Student: The target is a putative polyhydroxyalkanoic acid system protein from Candidatus Accumulibacter.

Target sequence: MSDISIRRQHGKTRAEARASAEHMASELQDEFDLDYVWDGDVMTFKRPGIVGELVLDKQEVTLDISLGLMLFALKPTIEREAHRFFDENFPA

Starting nanobody, numbered sequentially: DVQLQASGGGSVQAGGSLRLSCVASQNVSSFKTVGWYRQVPGSQRERVALIRNDRPLYAGSVEGRFTISRDNAKNSIYLQMNNLKPEDSAVYYCRAMGDDVYWGQGTQVTVSS

Predicted structure:
């Protein structure tokens, strides 16, 4: 079970969804020093204490985040920030 | 230290079946996501199937032909591949995500026409 799980219908083409995910990843890298890599339609991102993955599917995008012990107390704050970035790049 | 050992690859004629296995050095139920990826030389590695919160997600090219499963008692992840096509030829890698991301070493699948 992931610590934070966000799932959304995106209504975008594959190319548009990829572009939105790249924009979000760039913001996360710039603001939080998160490294990311793609393996097909799955983006993995991490820094010490945070491991996450974003999966682009046909009409759905999902984001799962696993938090280390040191950051678990900040889960509500991290979850709020994850929702903010997700909403900005994959608006309902 | 998590280790994933993939096996079960081989050569098969089109229309045939193979079952890939991946044995983990720790309980596979502790991972958030488990799955299989494949890579053809010169291409990006791509998702074949994942299990996420006990729900499978398949790439469109394999849906209806491949089945991913997890056996927690055996610390194993499986990929049943039916109705194989030459375009399924690749190195198949198992992957697990928990406190980090872990990859197996891969097993070659070759499908001849």
């Amino acid at each position: 079970m992931s610590d934070i799980s966000i799932r959304r219908q995106h209504g975008k083409t594959r190319a548009e969804a990829r572009a939105s995910a790249e924009h979000m990843a760039s913001e996360l890298q710039d603001e939080f020093d998160l490294d990311y890599v793609w393996d097909g339609d799955v983006m993995t991102f991490k820094r010490p204490g945070i491991v996450g993955e974003l999966v682009l599917d046909k009409q759905e995008v999902t984001l799962d985040i696993s938090l280390g012990l040191m950051l678990f107390a900040l889960k509500p704050t991290i979850e709020r920030e994850a929702h903010r970035f997700f909403d900005e790049n994959f608006p309902a | 230290d998590v280790q994933l050992q993939a096996s079960g690859g081989g050569s098969v004629q089109a229309g045939g079946s193979l079952r890939l296995s991946c044995v983990a050095s720790q309980n596979v139920s502790s991972f958030k996501t488990v799955g299989w990826y494949r890579q053809v030389p010169g291409s990006q590695r791509e998702r074949v199937a994942l299990i996420r919160n006990d729900r499978p997600l398949y790439a469109g090219s394999v849906e209806g032909r491949f089945t991913i499963s997890r056996d927690n008692a055996k610390n194993s992840i499986y990929l049943q591949m039916n109705n194989l096509k030459p375009e399924d030829s690749a190195v198949y890698y198992c992957r697990a995500m928990g406190d980090d991301v872990y990859w197996g070493q891969g097993t070659q699948v070759t499908v001849s026409s």

Tutor: All structures and binding effects here are computed, not measured in a laboratory.

Student: Does R95W, in the binder's CDR3, leave binding intact?

Tutor: No, predicted binding suffers severely. Arg95 hydrogen-bonds to the target's Thr44 and forms a salt bridge with its Glu53. With tryptophan, no reliable complex emerges, perhaps because the bulky ring fits poorly between these polar partners.

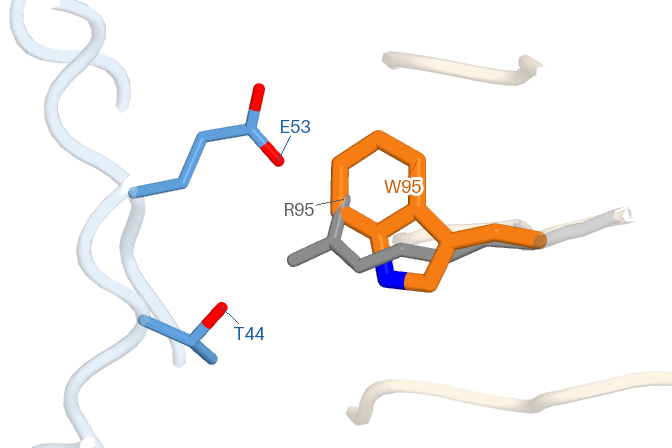
R95W overlaid on the earlier pose near Thr44 and Glu53, with the old side chain gray, the new one orange and target residues blue. Dashes in these pictures mark polar contacts in a single prediction; the text goes by what most predictions agree on, which may be fewer bonds.

Student: Is the N53L mutant, in CDR2, a better binder than the incumbent, our best design so far?

Tutor: No, they are predicted to be on par. The binder's Asn53 only grazes the target's Met1, Ser2, Ser5 and Asp64, and leucine makes no lasting contact, so little seems lost or gained. We keep asparagine.

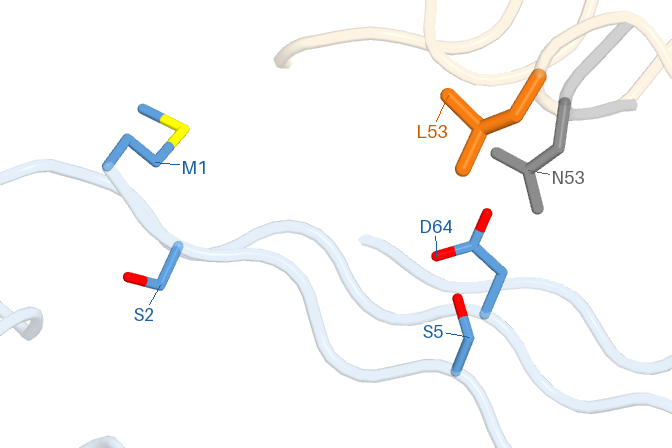
N53L beside the target's Met1, Ser2, Ser5 and Asp64.

Student: Is this binder improved by M97S, in CDR3?

Tutor: It appears not; predicted binding worsens sharply. Met97 rests against the target's Val51 and Glu53, while the serine mutant has no dependable pose. A small polar side chain probably cannot cover that stretch of strand.

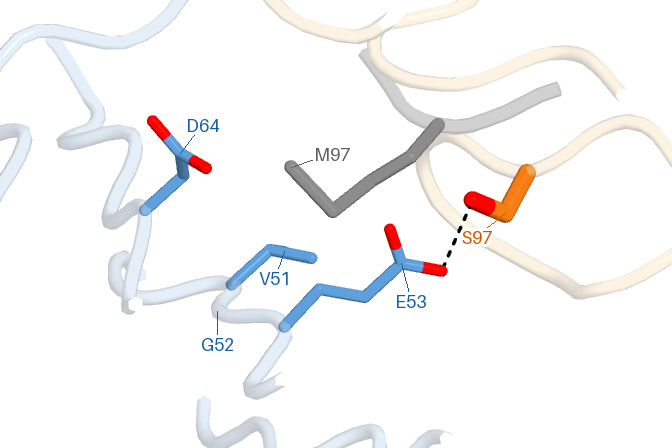
M97S with the target's Val51, Gly52, Glu53 and Asp64.

Student: Do L50W in CDR2 and R95Q together leave binding intact?

Tutor: No, they badly impair predicted binding, leaving no trustworthy pose. Leu50 only brushes the target's Val42, Glu53 and Val55. Tryptophan might crowd them, and glutamine cannot reproduce Arg95's salt bridge, but the pair does not reveal which substitution is responsible.

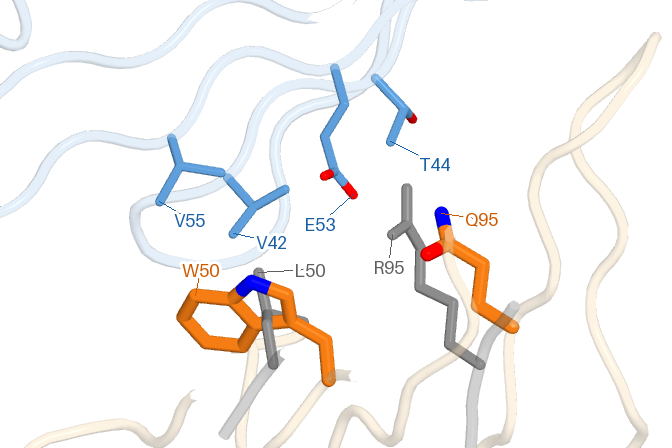
L50W and R95Q near the target's Val42, Thr44, Glu53 and Val55.

Student: Is the T33D version, in CDR1, a better binder than the incumbent?

Tutor: No, it is predicted to be far poorer. Thr33 lies against the target's Glu53 and hydrogen-bonds to it, whereas the mutant finds no convincing pose. Aspartate likely replaces a hydrogen-bond donor with a negative charge that repels the glutamate.

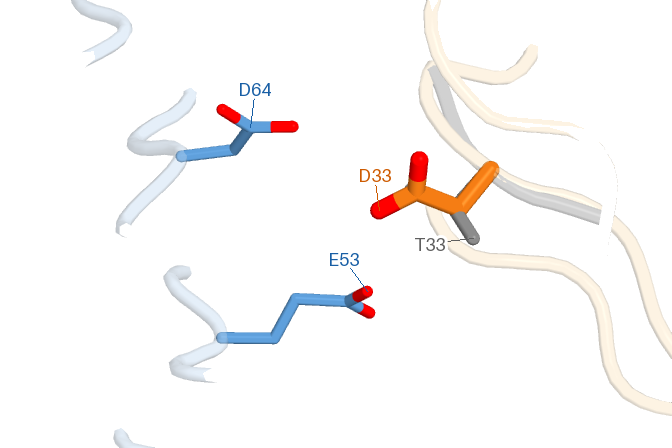
T33D overlaid on the earlier pose near the target's Glu53 and Asp64.

Student: Is this binder improved by M97F?

Tutor: It appears so; predicted binding strengthens. Phenylalanine keeps methionine's contacts with the target's Val51 and Glu53 and extends to Gly52 and Asp64. A flat ring plausibly suits the surface that glycine leaves exposed. Meanwhile, the binder's Lys32 trades its hydrogen bond with the target's Met1 for a salt bridge with Asp64. Phe97 joins the incumbent.

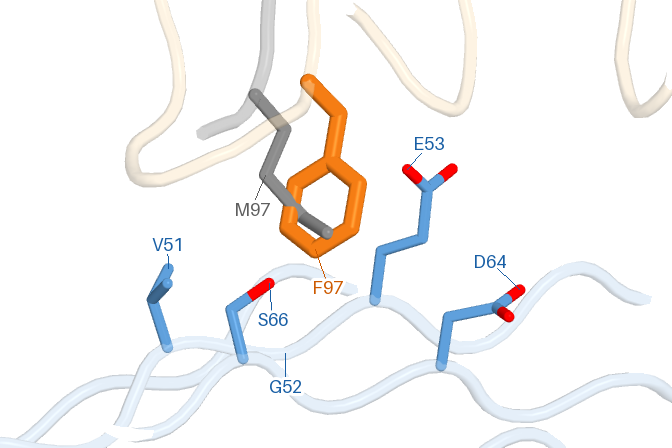
M97F with the target's Val51, Gly52, Glu53, Asp64 and Ser66.

Student: Does F97L leave binding intact?

Tutor: No, it weakens predicted binding. Leucine still touches the target's Val51 and Glu53 but gives up Gly52 and Asp64, and the binder's Lys32 loses its salt bridge. Being hydrophobic seems insufficient without the ring's breadth.

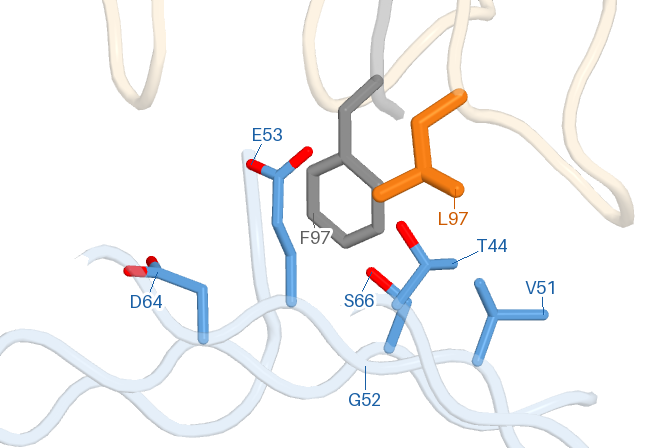
F97L with the target's Val51, Gly52, Glu53, Asp64 and nearby residues.

Student: Is the N53H mutant a better binder than the incumbent?

Tutor: Yes, it is predicted to be better. Asparagine now merely skims the target's Arg7, while histidine lies against Asp64 and hydrogen-bonds to it, something leucine's side chain cannot do. The binder's Lys32 lets go of Asp64, but its Arg52 gains bonds to the target's Glu53, and its Arg47 a salt bridge with Asp57. His53 is carried forward.

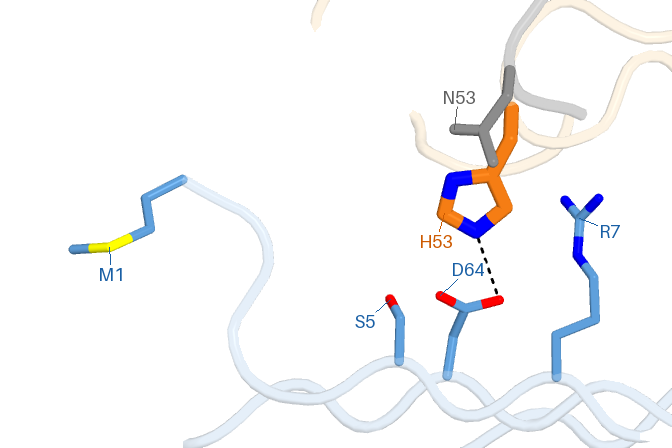
N53H near the target's Met1, Ser5, Arg7 and Asp64.

Student: Is this binder improved by D100A with V101Y, both in CDR3?

Tutor: It appears not; predicted binding falls steeply. Tyr101 keeps valine's contact with the target's Thr44, adds Val51 and hydrogen-bonds to the backbone of Phe45 and Gly52. However, Ala100 forfeits the salt bridge to the target's Lys46, and the binder's Arg95 loses its bond to Thr44. The new contacts apparently cannot compensate, though neither substitution can be blamed alone.

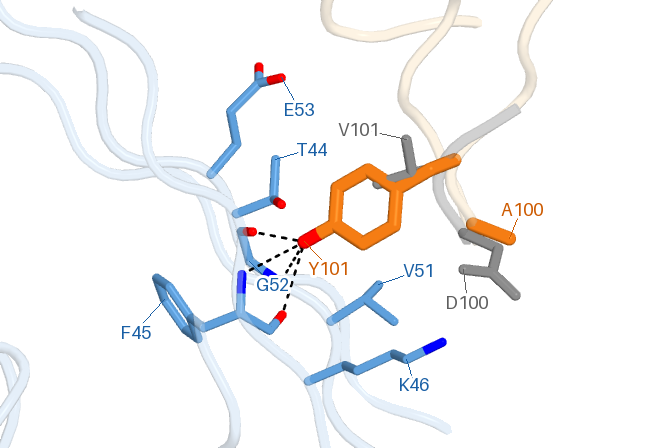
D100A and V101Y near the target's Thr44, Phe45, Lys46, Val51 and Gly52.

Student: Does R52L, in CDR2, leave binding intact?

Tutor: Yes, predicted binding is essentially untouched. Arg52 forms salt bridges with the target's Glu53 and Asp64, hydrogen-bonds to Thr62 and touches Val55. Leucine simply nestles against Val55 and Thr62. Burying charged groups means stripping away water, so those bridges may be worth less than they look. Arginine stays in the incumbent.

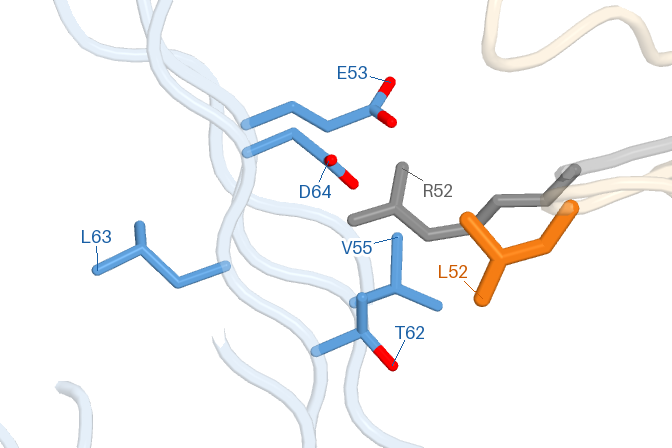
R52L with the target's Glu53, Val55, Thr62 and Asp64.

Student: Is R52L combined with D99S, in CDR3, better than the incumbent?

Tutor: No, the predictions put them level. Leu52 again meets the target's Val55 and Thr62, and Ser99, like aspartate, hardly reaches Val51 and Ser66. Elsewhere, the binder's Arg55 replaces its Arg47 in pairing with the target's Asp57. Neither substitution is kept.

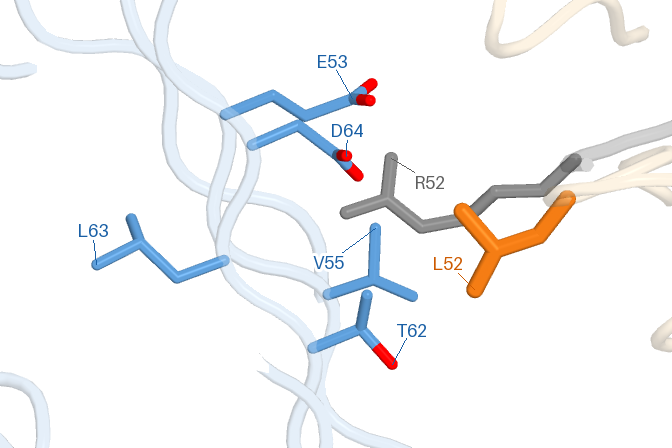
R52L beside the target's Glu53, Val55, Thr62 and Asp64.

Student: Is this binder improved by G98Y, in CDR3?

Tutor: It appears not; predicted binding worsens. Either residue hydrogen-bonds through its backbone to the target's Ser66, so the ring adds no contact, and the binder's Arg47 loses its bridge to Asp57. The local contacts don't explain the decline; the loop may prefer glycine's flexibility.

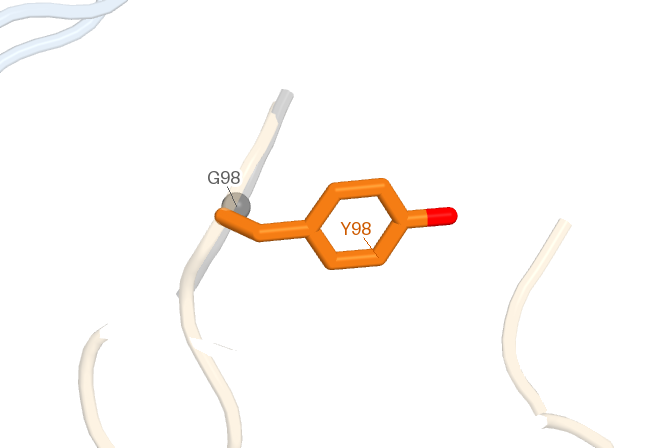
G98Y, with no target residue close enough to be drawn.

Student: Do T33N and D100L leave binding intact?

Tutor: No, predicted binding is greatly impaired, with no credible pose. The pair removes Thr33's hydroxyl from the target's Glu53 and Asp100's charge from its Lys46. Either loss could be responsible.

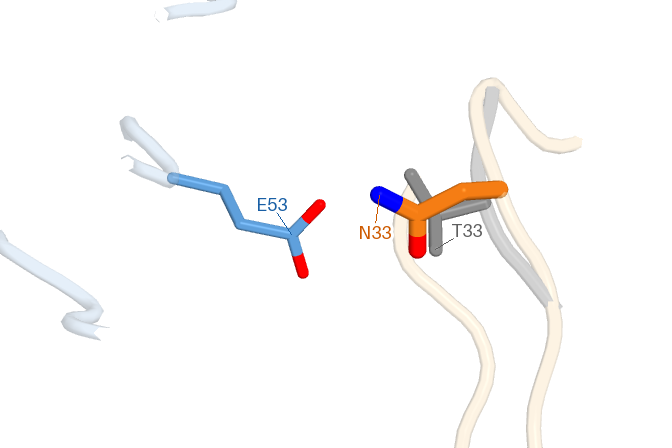
T33N overlaid on the earlier pose beside the target's Glu53.

Student: Is the mutant with K32T and T33S, both in CDR1, better than the incumbent?

Tutor: Yes, it is the better binder in the predictions. Lys32 has no stable contact by now, whereas threonine hydrogen-bonds to the backbone of the target's Ser2 and leans on Asp64. Ser33 preserves the hydrogen bond to Glu53, and the binder's Ser30 gains a backbone bond with the target's Met1. Shorter side chains may seat the loop better. Both are adopted, and the credit belongs to the pair.

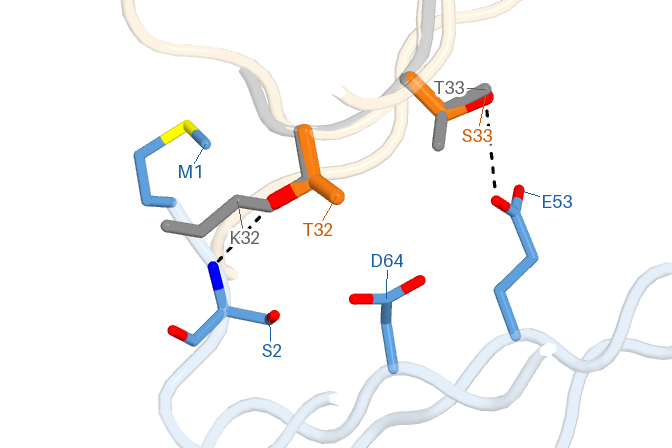
K32T and T33S with the target's Met1, Ser2, Glu53 and Asp64.

Student: Is this binder improved by F97I?

Tutor: It appears not; predicted binding drops. Isoleucine retains the target's Glu53 but loses Val51, Gly52 and Asp64, and CDR1's hydrogen bonds to Met1 and Ser2 disappear. As with leucine, a branched chain seems unable to match the ring's coverage.

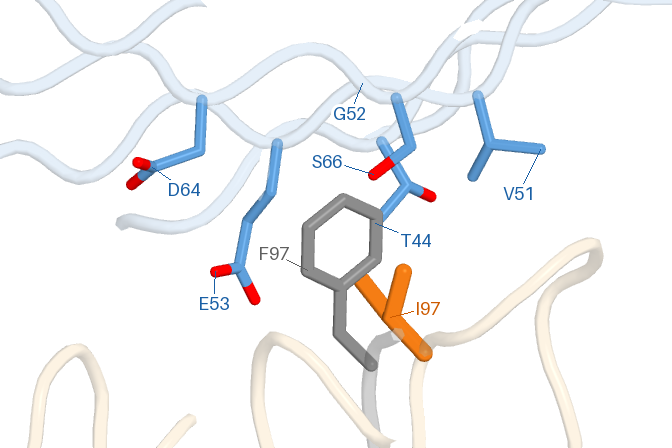
F97I with the target's Val51, Gly52, Glu53, Asp64 and nearby residues.

Student: Does S33F leave binding intact?

Tutor: No, it does heavy damage to predicted binding, and the pose becomes uncertain. Phenylalanine cannot supply serine's hydrogen bond to the target's Glu53, and is probably too large for a spot that accepts serine or threonine.

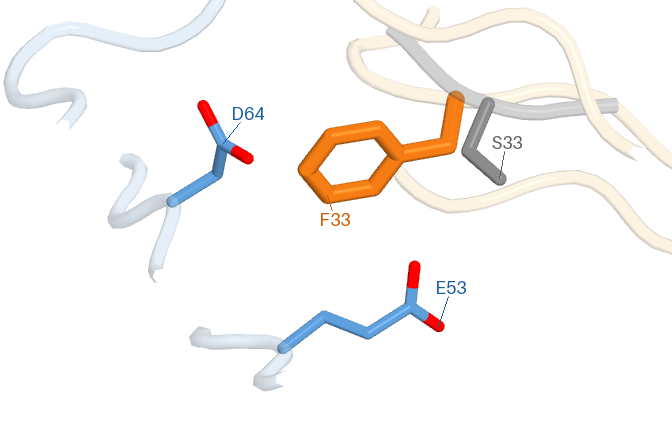
S33F near the target's Glu53 and Asp64.

Student: Is the T32G version a better binder than the incumbent?

Tutor: No, it is predicted to be much poorer. Glycine abandons the target's Ser2 and Asp64 and scarcely reaches Met1. The binder's His53 also stops resting against Asp64, suggesting that Thr32 helps steady its neighbors. Shortness alone is evidently not enough.

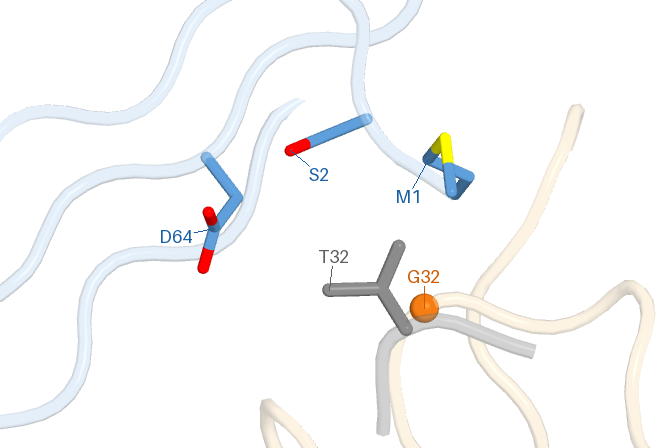
T32G with the target's Met1, Ser2 and Asp64.

Student: Is this binder improved by R95H with D99E?

Tutor: It appears not; predicted binding hardly changes. His95 loses arginine's bond to the target's Thr44 but hydrogen-bonds to Glu53, while Glu99 stays as peripheral as aspartate. So arginine is not indispensable here, and a well-placed donor to Glu53 may suffice. The incumbent stands.

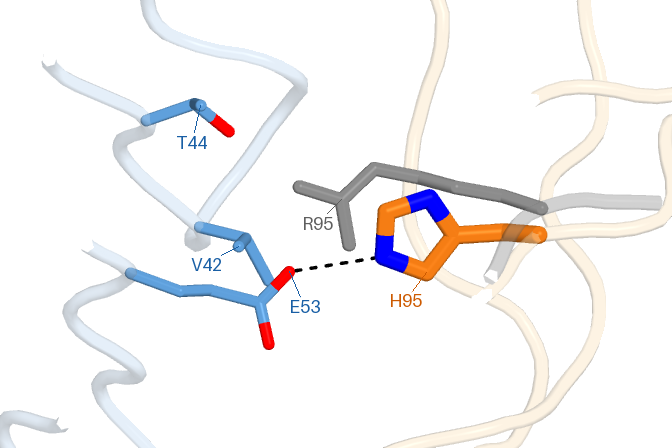
R95H near the target's Val42, Thr44 and Glu53.

Student: Do R52L and D99S leave binding intact in the present incumbent?

Tutor: Yes, and they improve it in the predictions. Leu52 again exchanges arginine's polar bonds for packing against the target's Val55 and Thr62, and Ser99 remains marginal. This time the binder's Leu50 also settles onto Val55, perhaps completing a small hydrophobic patch. The same pair was neutral before K32T and T33S, so its benefit seems to depend on that background. Both are kept, with neither isolated as the cause.

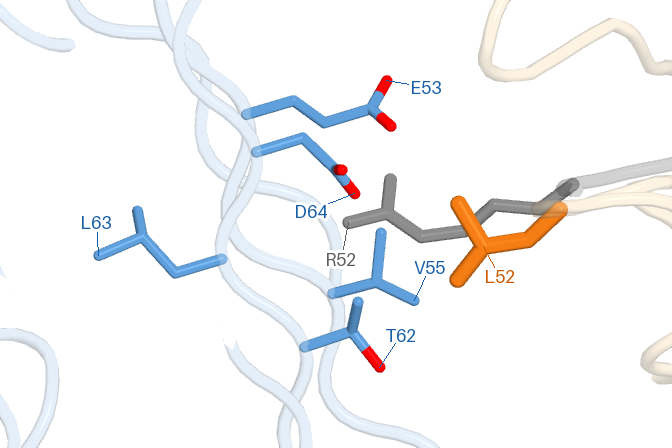
R52L near the target's Glu53, Val55, Thr62 and Asp64.

Student: Which design is best overall?

Tutor: That one, carrying K32T, T33S, R52L, N53H, M97F and D99S. It is predicted to bind far better than the starting nanobody, with a confidently modelled interface.

Final sequence: DVQLQASGGGSVQAGGSLRLSCVASQNVSSFTSVGWYRQVPGSQRERVALILHDRPLYAGSVEGRFTISRDNAKNSIYLQMNNLKPEDSAVYYCRAFGSDVYWGQGTQVTVSS

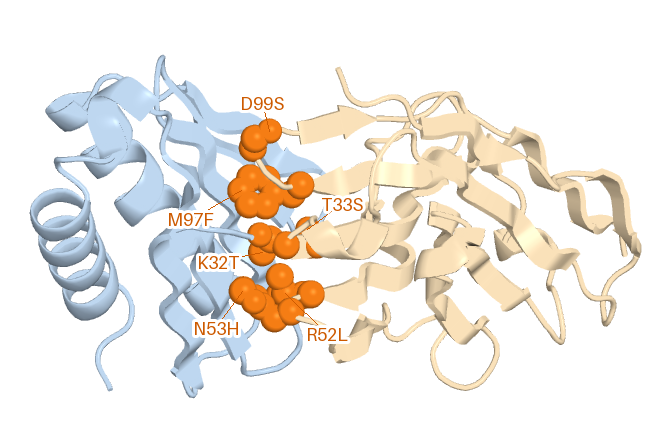
The final complex, with the target pale blue, the binder pale orange and side chains that differ from the start as orange spheres.

Student: What does this target want from a binder?

Tutor: The predictions favor hydrogen-bond donors and close packing around the target's acidic Glu53 and Asp64. On the binder, that means a small hydroxyl side chain at 33, arginine or possibly histidine at 95, histidine at 53 and threonine at 32. Phenylalanine at 97 covers the target's Val51 to Glu53, and with the revised CDR1, leucines at 50 and 52 suit its Val55.

The favored design also keeps the binder's Asp100 opposite the target's Lys46, although that bridge is never tested alone. Its framework residues Tyr37, Arg45, Arg47 and Trp103 engage the target from Asp39 to Val42, but are never varied.

On the binder, the predictions argue against acid or bulk at 33, tryptophan at 95, serine or branched aliphatic chains at 97, glycine at 32 and tyrosine at 98.